Researcher: What is the target, and where does the binder sit on it?

Modeller: It is a phage protein from Bacillaceae, possibly just one domain. The site is mostly helical, a hydrophobic patch with acidic residues at one edge and lysines at another. The structures and all effects on binding come from prediction, so they are presumably sensible guesses, but none is a measurement.

Researcher: The target sequence is: MRVLVPKKVAEALDYHKEICKGMSPDTIDMILMSIPFSTVHGHALVLKQFAKQKPTLYLQAIANDYEPIVDIEEEVEQMLTDWLNKKYVDDEKTDVKNFARVVTNHIKQKL

The starting design, a 93-residue minibinder, is: RRREEKLEELEEEEEELEEELEELEEEAEESPDESILRRSASFFRKLLRLFDRIEALSDGGSGSSEVINLQSKILELMFKAFAVFKKLIAKNQ

Predicted structure:
């Protein structure tokens, strides 16, 4: 059964598993289990903090599989930020309408 | 002096955790259930906290073989605890 973890934790686990690509499952487990027992930065610090806060979930994520928790609000915030950072738009009314449709479809798809 | 007294305290805590792990291993063989799973995860958190306290003693100092040995013992306990945890997870699949 896959465990739900925060998006940043899933990203950190993905990062470290990609680095360990090609190693045996037992070696990958040992590397991931060792991360919280070291001085760490970046992705590894995310994992260390998570292991301290939610040790059961950390152990389950390594022993089984994991999936990120979908945060629809965060996803829409990013979509809005990207939309606001556009440099040039020919037709604002159409662009707003298209953006609203894209966001609406995204939300419907995640439900 | 303070470091030496703290190191002795941490060594005693490590010995207590060794005993706790032996109990967890026995209980996991006899009665694998969710309670033992939670205790294994709690044990993992105890190891993390103890390791951090030992690491603080090594701040900038000549590490000592004593600090390095203690950290190695904690890592051994961590791998054993994870093995217990994996067995418990597998029995529930």
């Amino acid at each position: 059964m896959r465990v739900l973890v925060p998006k940043k934790v899933a990203e950190a686990l993905d990062y470290h598993k990609e680095i360990c690509k090609g190693m045996s499952p037992d070696t990958i487990d040992m590397i991931l289990m060792s991360i919280p027992f070291s001085t760490v930065h970046g992705h590894a610090l995310v994992l260390k903090q998570f292991a301290k806060q939610k040790p059961t979930l950390y152990l389950q994520a390594i022993a089984n599989d994991y999936e990120p928790i979908v945060d629809i609000e965060e996803e829409v915030e990013q979509m809005l930020t990207d939309w606001l950072n556009k440099k040039y738009v020919d037709d604002e009314k159409t662009d707003v309408k298209n953006f609203a449709r894209v966001v609406t479809n995204h939300i419907k798809q995640k439900l | 002096r303070r470091r030496e007294e703290k190191l002795e305290e941490l060594e005693e805590e490590e010995e207590e955790l060794e005993e706790e792990l032996e109990e967890l291993e026995e209980e996991a063989e006899e009665s694998p259930d969710e309670s033992i799973l939670r205790r294994s995860a709690s044990f993992f958190r105890k190891l993390l906290r103890l390791f951090d306290r030992i690491e603080a003693l090594s701040d900038g100092g000549s590490g000592s073989s004593e600090v390095i040995n203690l950290q190695s013992k904690i890592l051994e306990l961590m791998f054993k605890a994870f093995a217990v945890f994996k067995k418990l997870i597998a029995k529930n699949q």

How do they meet?

Modeller: Through the binder's second and third helices. Binder F44, L48, M78, F82 and F85 cover a patch that includes target M33, F37 and L59. At the edges, binder D52 forms salt bridges with target K48 and K52, and binder K86 with target D26 and D29. This design is the first baseline, and each variant is compared with the best design so far.

Researcher: What happens with D to R at position 52, E to Q at position 55, I to M at position 74 and M to T at position 78?

Modeller: The calculation strongly disfavors this variant, and finds no reliable placement for it. In the baseline, binder E55 hydrogen-bonds to target T39, while binder I74 and M78 touch target F37. Arginine at 52 would put a positive charge beside the target lysines that aspartate attracts. Repulsion is plausible, but the blame cannot be divided among four swaps.

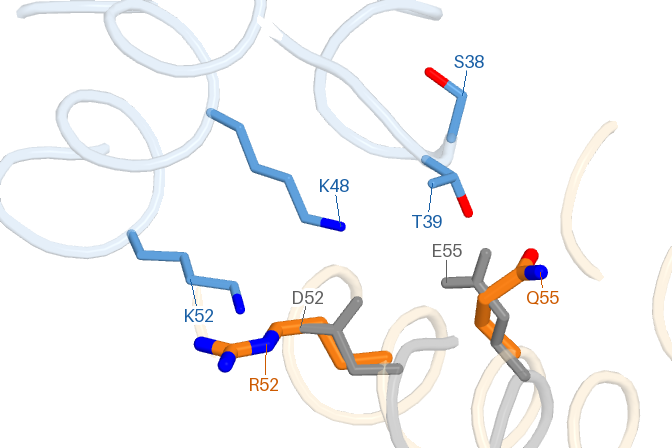
D to R at position 52 and E to Q at position 55, laid onto the baseline pose near target T39, K48 and K52, with old side chains gray, new ones orange and target residues blue. The close-ups each come from a single predicted structure, whose polar contacts are dashed; only those that persist from model to model count as bonds in the text.

Researcher: And M to H at position 78 with K to Q at position 86?

Modeller: That pair is predicted to weaken binding, and the binder's position becomes uncertain. Histidine puts a polar ring where methionine lies against target M33 and F37. Glutamine lacks the charge that pairs binder K86 with target D26 and D29. Either could be costly.

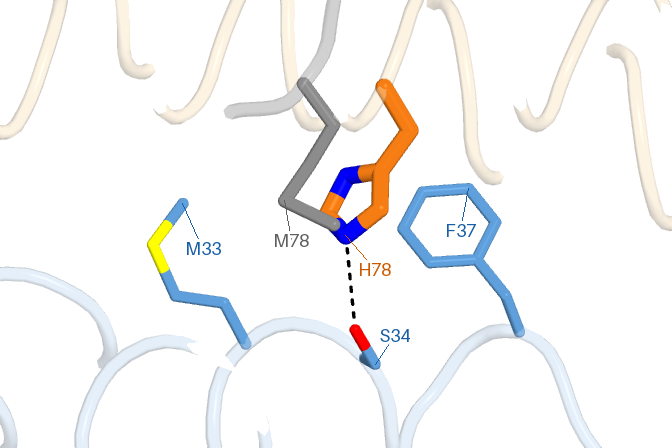
M to H at position 78, beside target M33, S34 and F37.

Researcher: What about F to L at position 85?

Modeller: It is disfavored, with no dependable pose. The phenylalanine rests on target L59 and Q60. Leucine is hydrophobic too, but shorter and not flat, so I infer that it covers this surface less well.

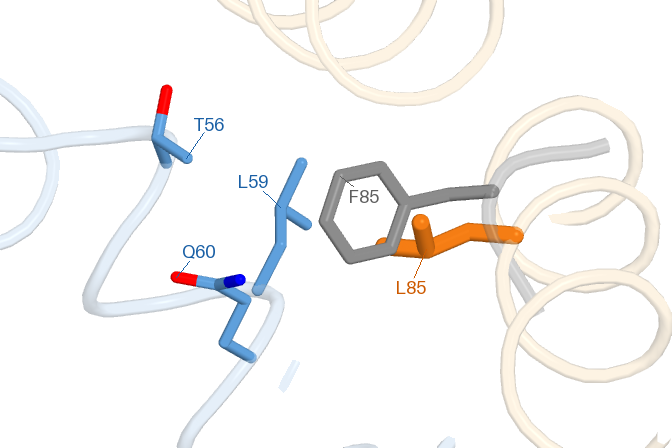
F to L at position 85, near target T56, L59 and Q60.

Researcher: How does F to L at position 51 fare?

Modeller: Predicted binding is much weaker. Binder F51 touches target F37 in the baseline, but the leucine variant has no trustworthy arrangement to compare. That shows a poor fit for leucine in this setting, without establishing that the position needs a ring.

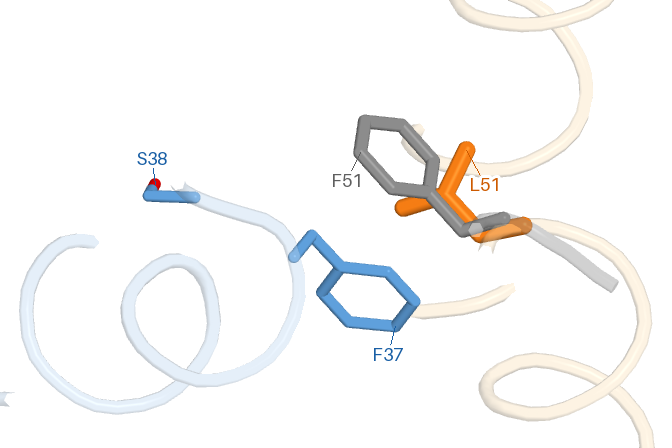
F to L at position 51, beside target F37 and S38.

Researcher: What does E to K at position 29 do?

Modeller: The calculation favors it, and it becomes the baseline. This residue is in the binder's first helix and has no steady contact with the target before or after. Elsewhere, binder I89 now reaches target Q60. Reversing a charge in a glutamate-rich helix may ease repulsion within the binder, though the contacts don't really explain the gain.

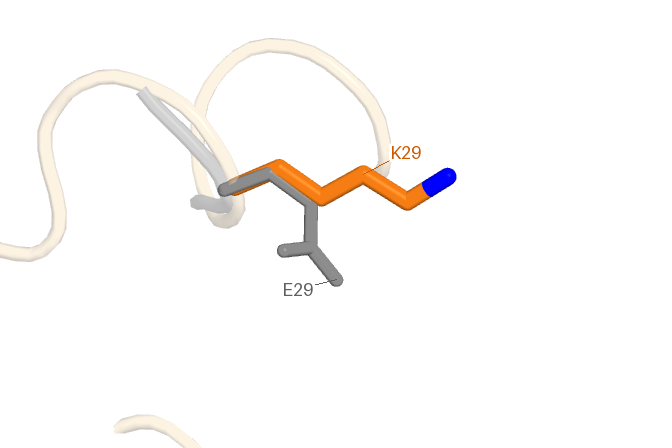
E to K at position 29, with no target residue near enough to draw.

Researcher: How about A to G at position 41 with L to K at position 48?

Modeller: Together they are heavily disfavored, and the complex cannot be placed with confidence. Binder A41 sits against target P55 and T56, and binder L48 against target P36, F37, A51 and K52. Glycine removes a methyl group and tends to loosen helices, while lysine brings a charge into a largely nonpolar spot near target lysines. Both are plausible causes.

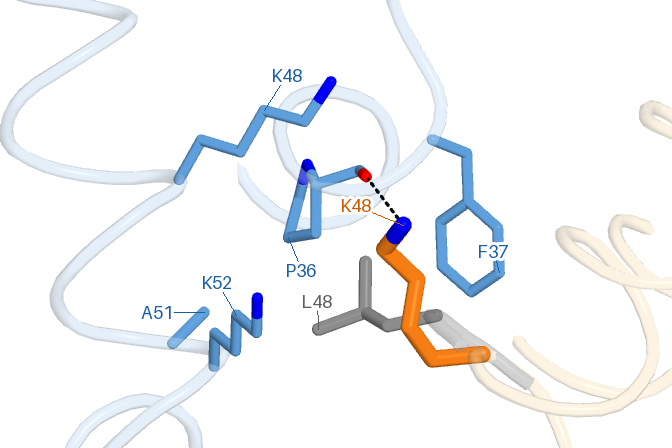
L to K at position 48, among target P36, F37, K48, A51 and K52.

Researcher: And L to Y at position 48 with I to H at position 89?

Modeller: This variant is predicted to weaken binding sharply, and its pose is unresolved. Tyrosine may be too bulky for the leucine's place beside target P36 and F37. Histidine also replaces the isoleucine that touches target Q60, so the two effects are entangled.

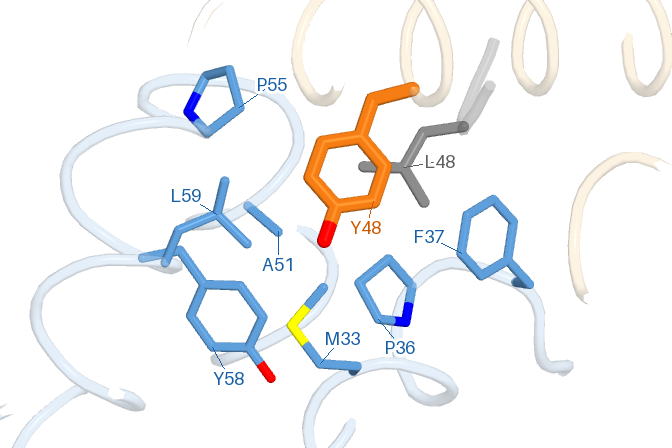
L to Y at position 48, with target residues including P36, F37 and A51.

Researcher: What comes of F to S at position 51 with M to A at position 78?

Modeller: The pair is predicted to strengthen binding, so both swaps enter the baseline. Both smaller residues still touch target F37, though position 78 lets go of target M33. Binder F44 gains target P55 and binder L75 gains target S34. Target K48 trades its salt bridge with binder D52 for one with binder E55, and binder A41 loses target P55.

Trimming two large side chains may let the helices settle differently around target F37. A ring at 51 is evidently dispensable here, although leucine fared badly with M78 still present. Neither swap can be credited separately.

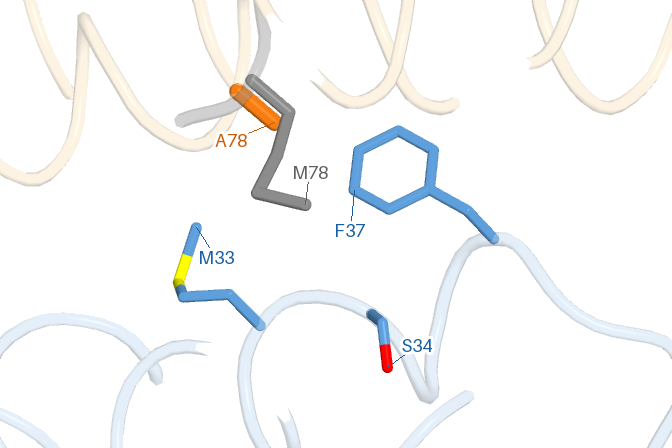
M to A at position 78, beside target M33, S34 and F37.

Researcher: What about S to L at position 40, F to W at position 44, Q to K at position 71 and S to E at position 72?

Modeller: This set is favored, and all four are carried forward. Binder W44 keeps the phenylalanine's contacts with target M33, F37, A51, P55, Y58 and L59, and adds target P36. Binder S40 only grazes target L59, and L40 has no steady contact. Positions 71 and 72 have none before or after. Binder D52 recovers its bridge to target K48, while binder E55 loses its links to target T39 and K48.

The larger ring may fill the hydrophobic patch more completely. That is the most visible explanation, but no variant isolates it.

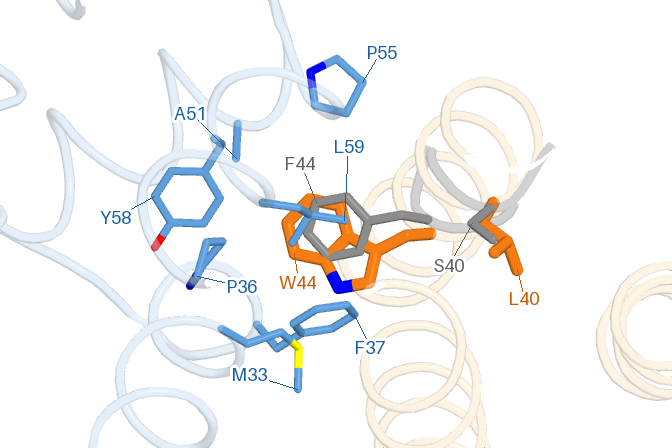
F to W at position 44 and S to L at position 40, with target M33, P36, F37, A51, P55, Y58 and L59.

Researcher: What is the effect of F to K at position 85?

Modeller: Expected binding weakens greatly. Lysine still touches target L59 and Q60, but binder W44 loses target A51 and Y58, and binder A41 loses target P55. A flexible, charged chain probably supports this side of the interface less well than a flat ring, even with the same neighbors.

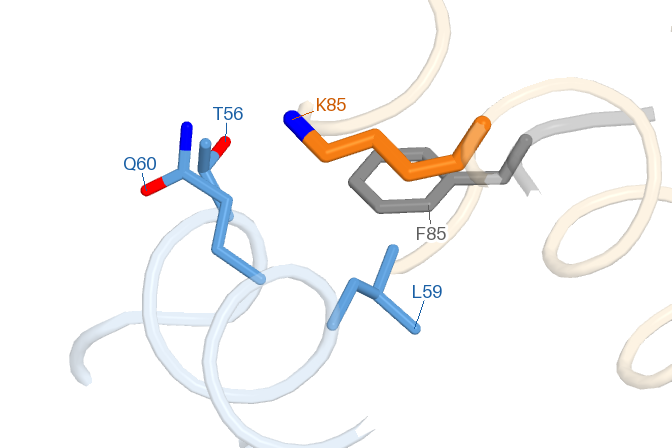
F to K at position 85, near target T56, L59 and Q60.

Researcher: And R to K at position 45, D to R at position 52, A to V at position 78 and F to I at position 85?

Modeller: The calculation disfavors that by a wide margin and gives no credible pose. The swaps replace the arginine that hydrogen-bonds to the backbone of target K52, reverse the charge facing the target lysines, add bulk beside target F37 and remove the ring over target L59. Any of these could contribute.

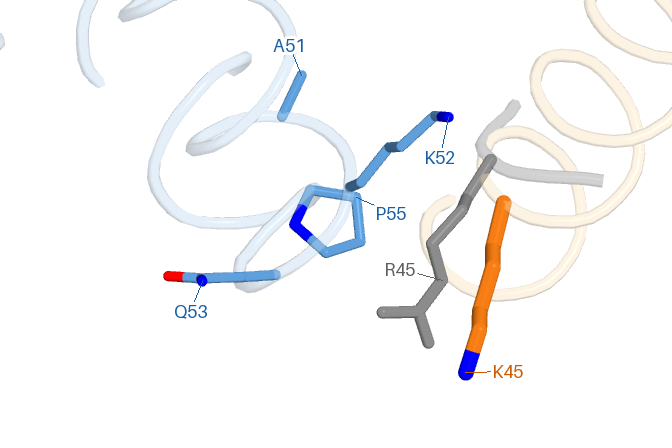
R to K at position 45, laid onto the baseline pose near target A51, K52, Q53 and P55.

Researcher: How about R to E at position 38, A to V at position 41, S to P at position 65 and A to P at position 90?

Modeller: Weaker binding is predicted. Binder V41 keeps the alanine's contacts with target P55 and T56. Position 38 loses a faint touch on target T56, binder P65 stays clear of the target, and binder P90 just brushes target N64. Binder R45 and L48 both lose target K52, including the backbone hydrogen bond, while the third helix gains contact with target S34 and A63. Valine's bulk or the prolines' effect on that helix might shift the binder.

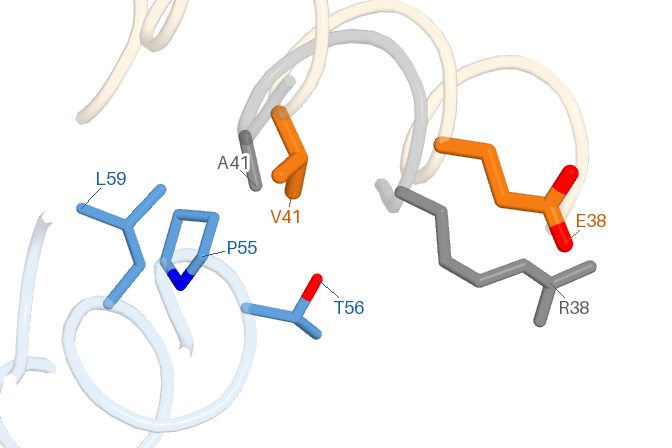
A to V at position 41 and R to E at position 38, near target P55, T56 and L59.

Researcher: What about A to V at position 41 with R to K at position 45?

Modeller: It is disfavored relative to the baseline. Valine again touches target P55 and T56. Lysine keeps target P55 but lacks the arginine's hydrogen bond to the backbone of target K52, perhaps because it is shorter. Binder L48 also loses target K52, and binder D52 loses target K48. Both valine variants loosen this edge, which hints that position 41 has little spare room, though valine never appears alone.

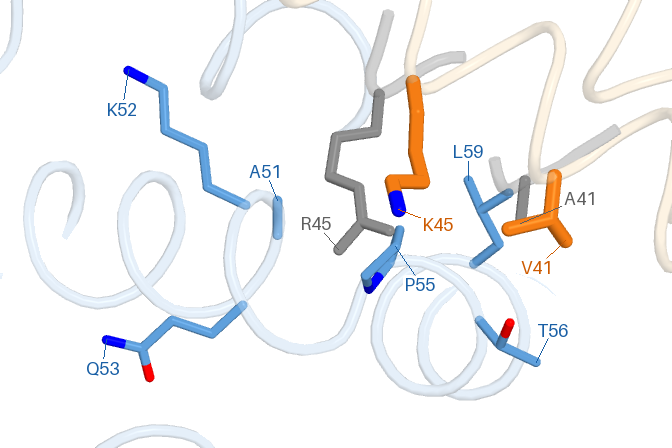
A to V at position 41 and R to K at position 45, near target K52, P55, T56 and L59.

Researcher: What does L to F at position 48 do?

Modeller: It is predicted to weaken binding substantially. The ring keeps target P36, F37 and K52 and adds target A51. However, binder W44 loses that same alanine, and binder A41 loses target P55 and T56. The ring seems to crowd its neighbors off the surface, which would also fit the tyrosine result.

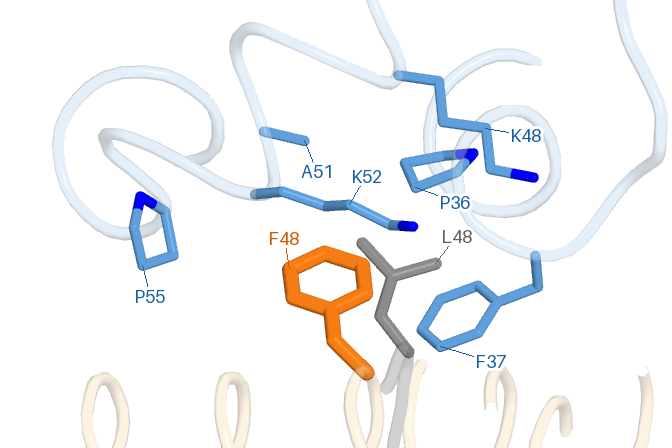
L to F at position 48, among target P36, F37, A51, K52 and P55.

Researcher: And F to Y at position 85?

Modeller: That swap is strongly disfavored. Tyrosine keeps target L59 but loses target Q60. Further away, binder R45 loses its hold on target K52, and binder A41 loses target P55, despite a new bridge from binder E55 to target K48. The hydroxyl may be hard to accommodate, so being aromatic is apparently not enough.

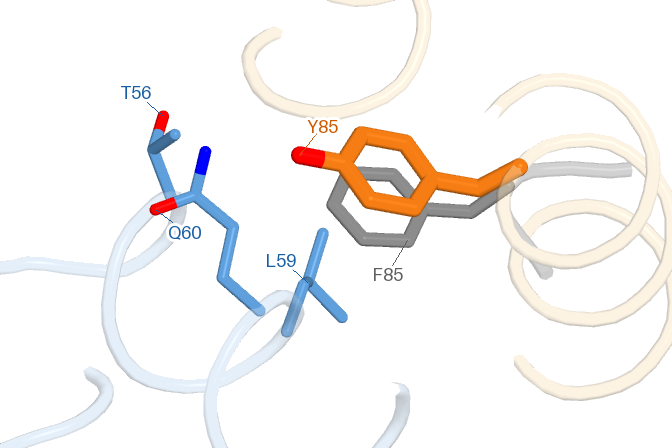
F to Y at position 85, near target T56, L59 and Q60.

Researcher: How does a variant fare with D to E at position 52, A to L at position 78, K to R at position 86 and Q to F at position 93?

Modeller: The prediction is for far weaker binding, with no settled pose. Positions 52 and 86 keep their charges, but longer side chains may misalign their salt bridges. Leucine could crowd target M33 and F37, and phenylalanine replaces a terminal glutamine that only skims target M1 and N64. The cause stays open.

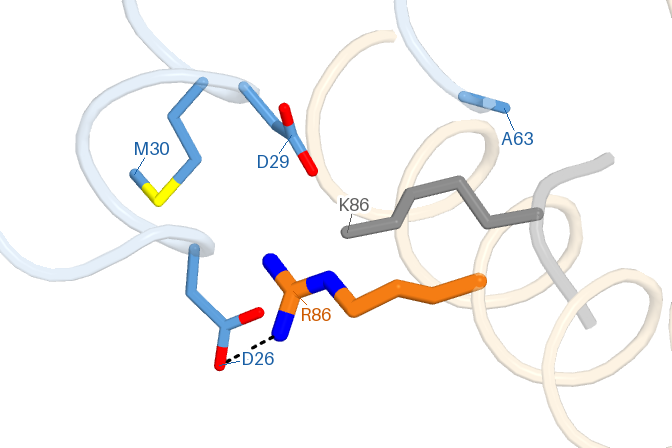
K to R at position 86, near target D26, D29, M30 and A63.

Researcher: Which design is best overall?

Modeller: The one that adds K29, L40, W44, S51, K71, E72 and A78 to the starting binder. The calculation favors it far above the start and is confident of its interface.

Its sequence is: RRREEKLEELEEEEEELEEELEELEEEAKESPDESILRRLASFWRKLLRLSDRIEALSDGGSGSSEVINLKEKILELAFKAFAVFKKLIAKNQ

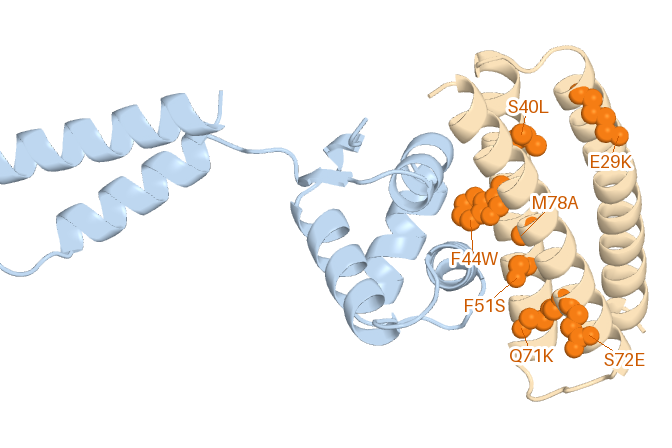
The final complex, with the target pale blue, the binder pale orange and side chains that differ from the start as orange spheres.

Researcher: So what does this target want from a binder?

Modeller: The predictions favor a closely fitted hydrophobic core over target M33, F37 and L59. In the best design, binder W44 spans that patch, supported by L47, I74, L75, F79 and F82, though these five are never varied. Single swaps give the clearest preferences: leucine over phenylalanine at binder position 48, and phenylalanine over leucine, lysine or tyrosine at 85. Small residues suit 51 and 78 when introduced together, and alanine appears to suit 41.

At the rim, the favored designs keep binder D52 facing the target's lysines, binder K86 facing its aspartates and binder R45 reaching its backbone, although that evidence comes from combined swaps. The predictions argue against extra bulk at 48 and charge at 85 and, less certainly, against positive charge at 48 or 52 and regrowing the side chain at 78.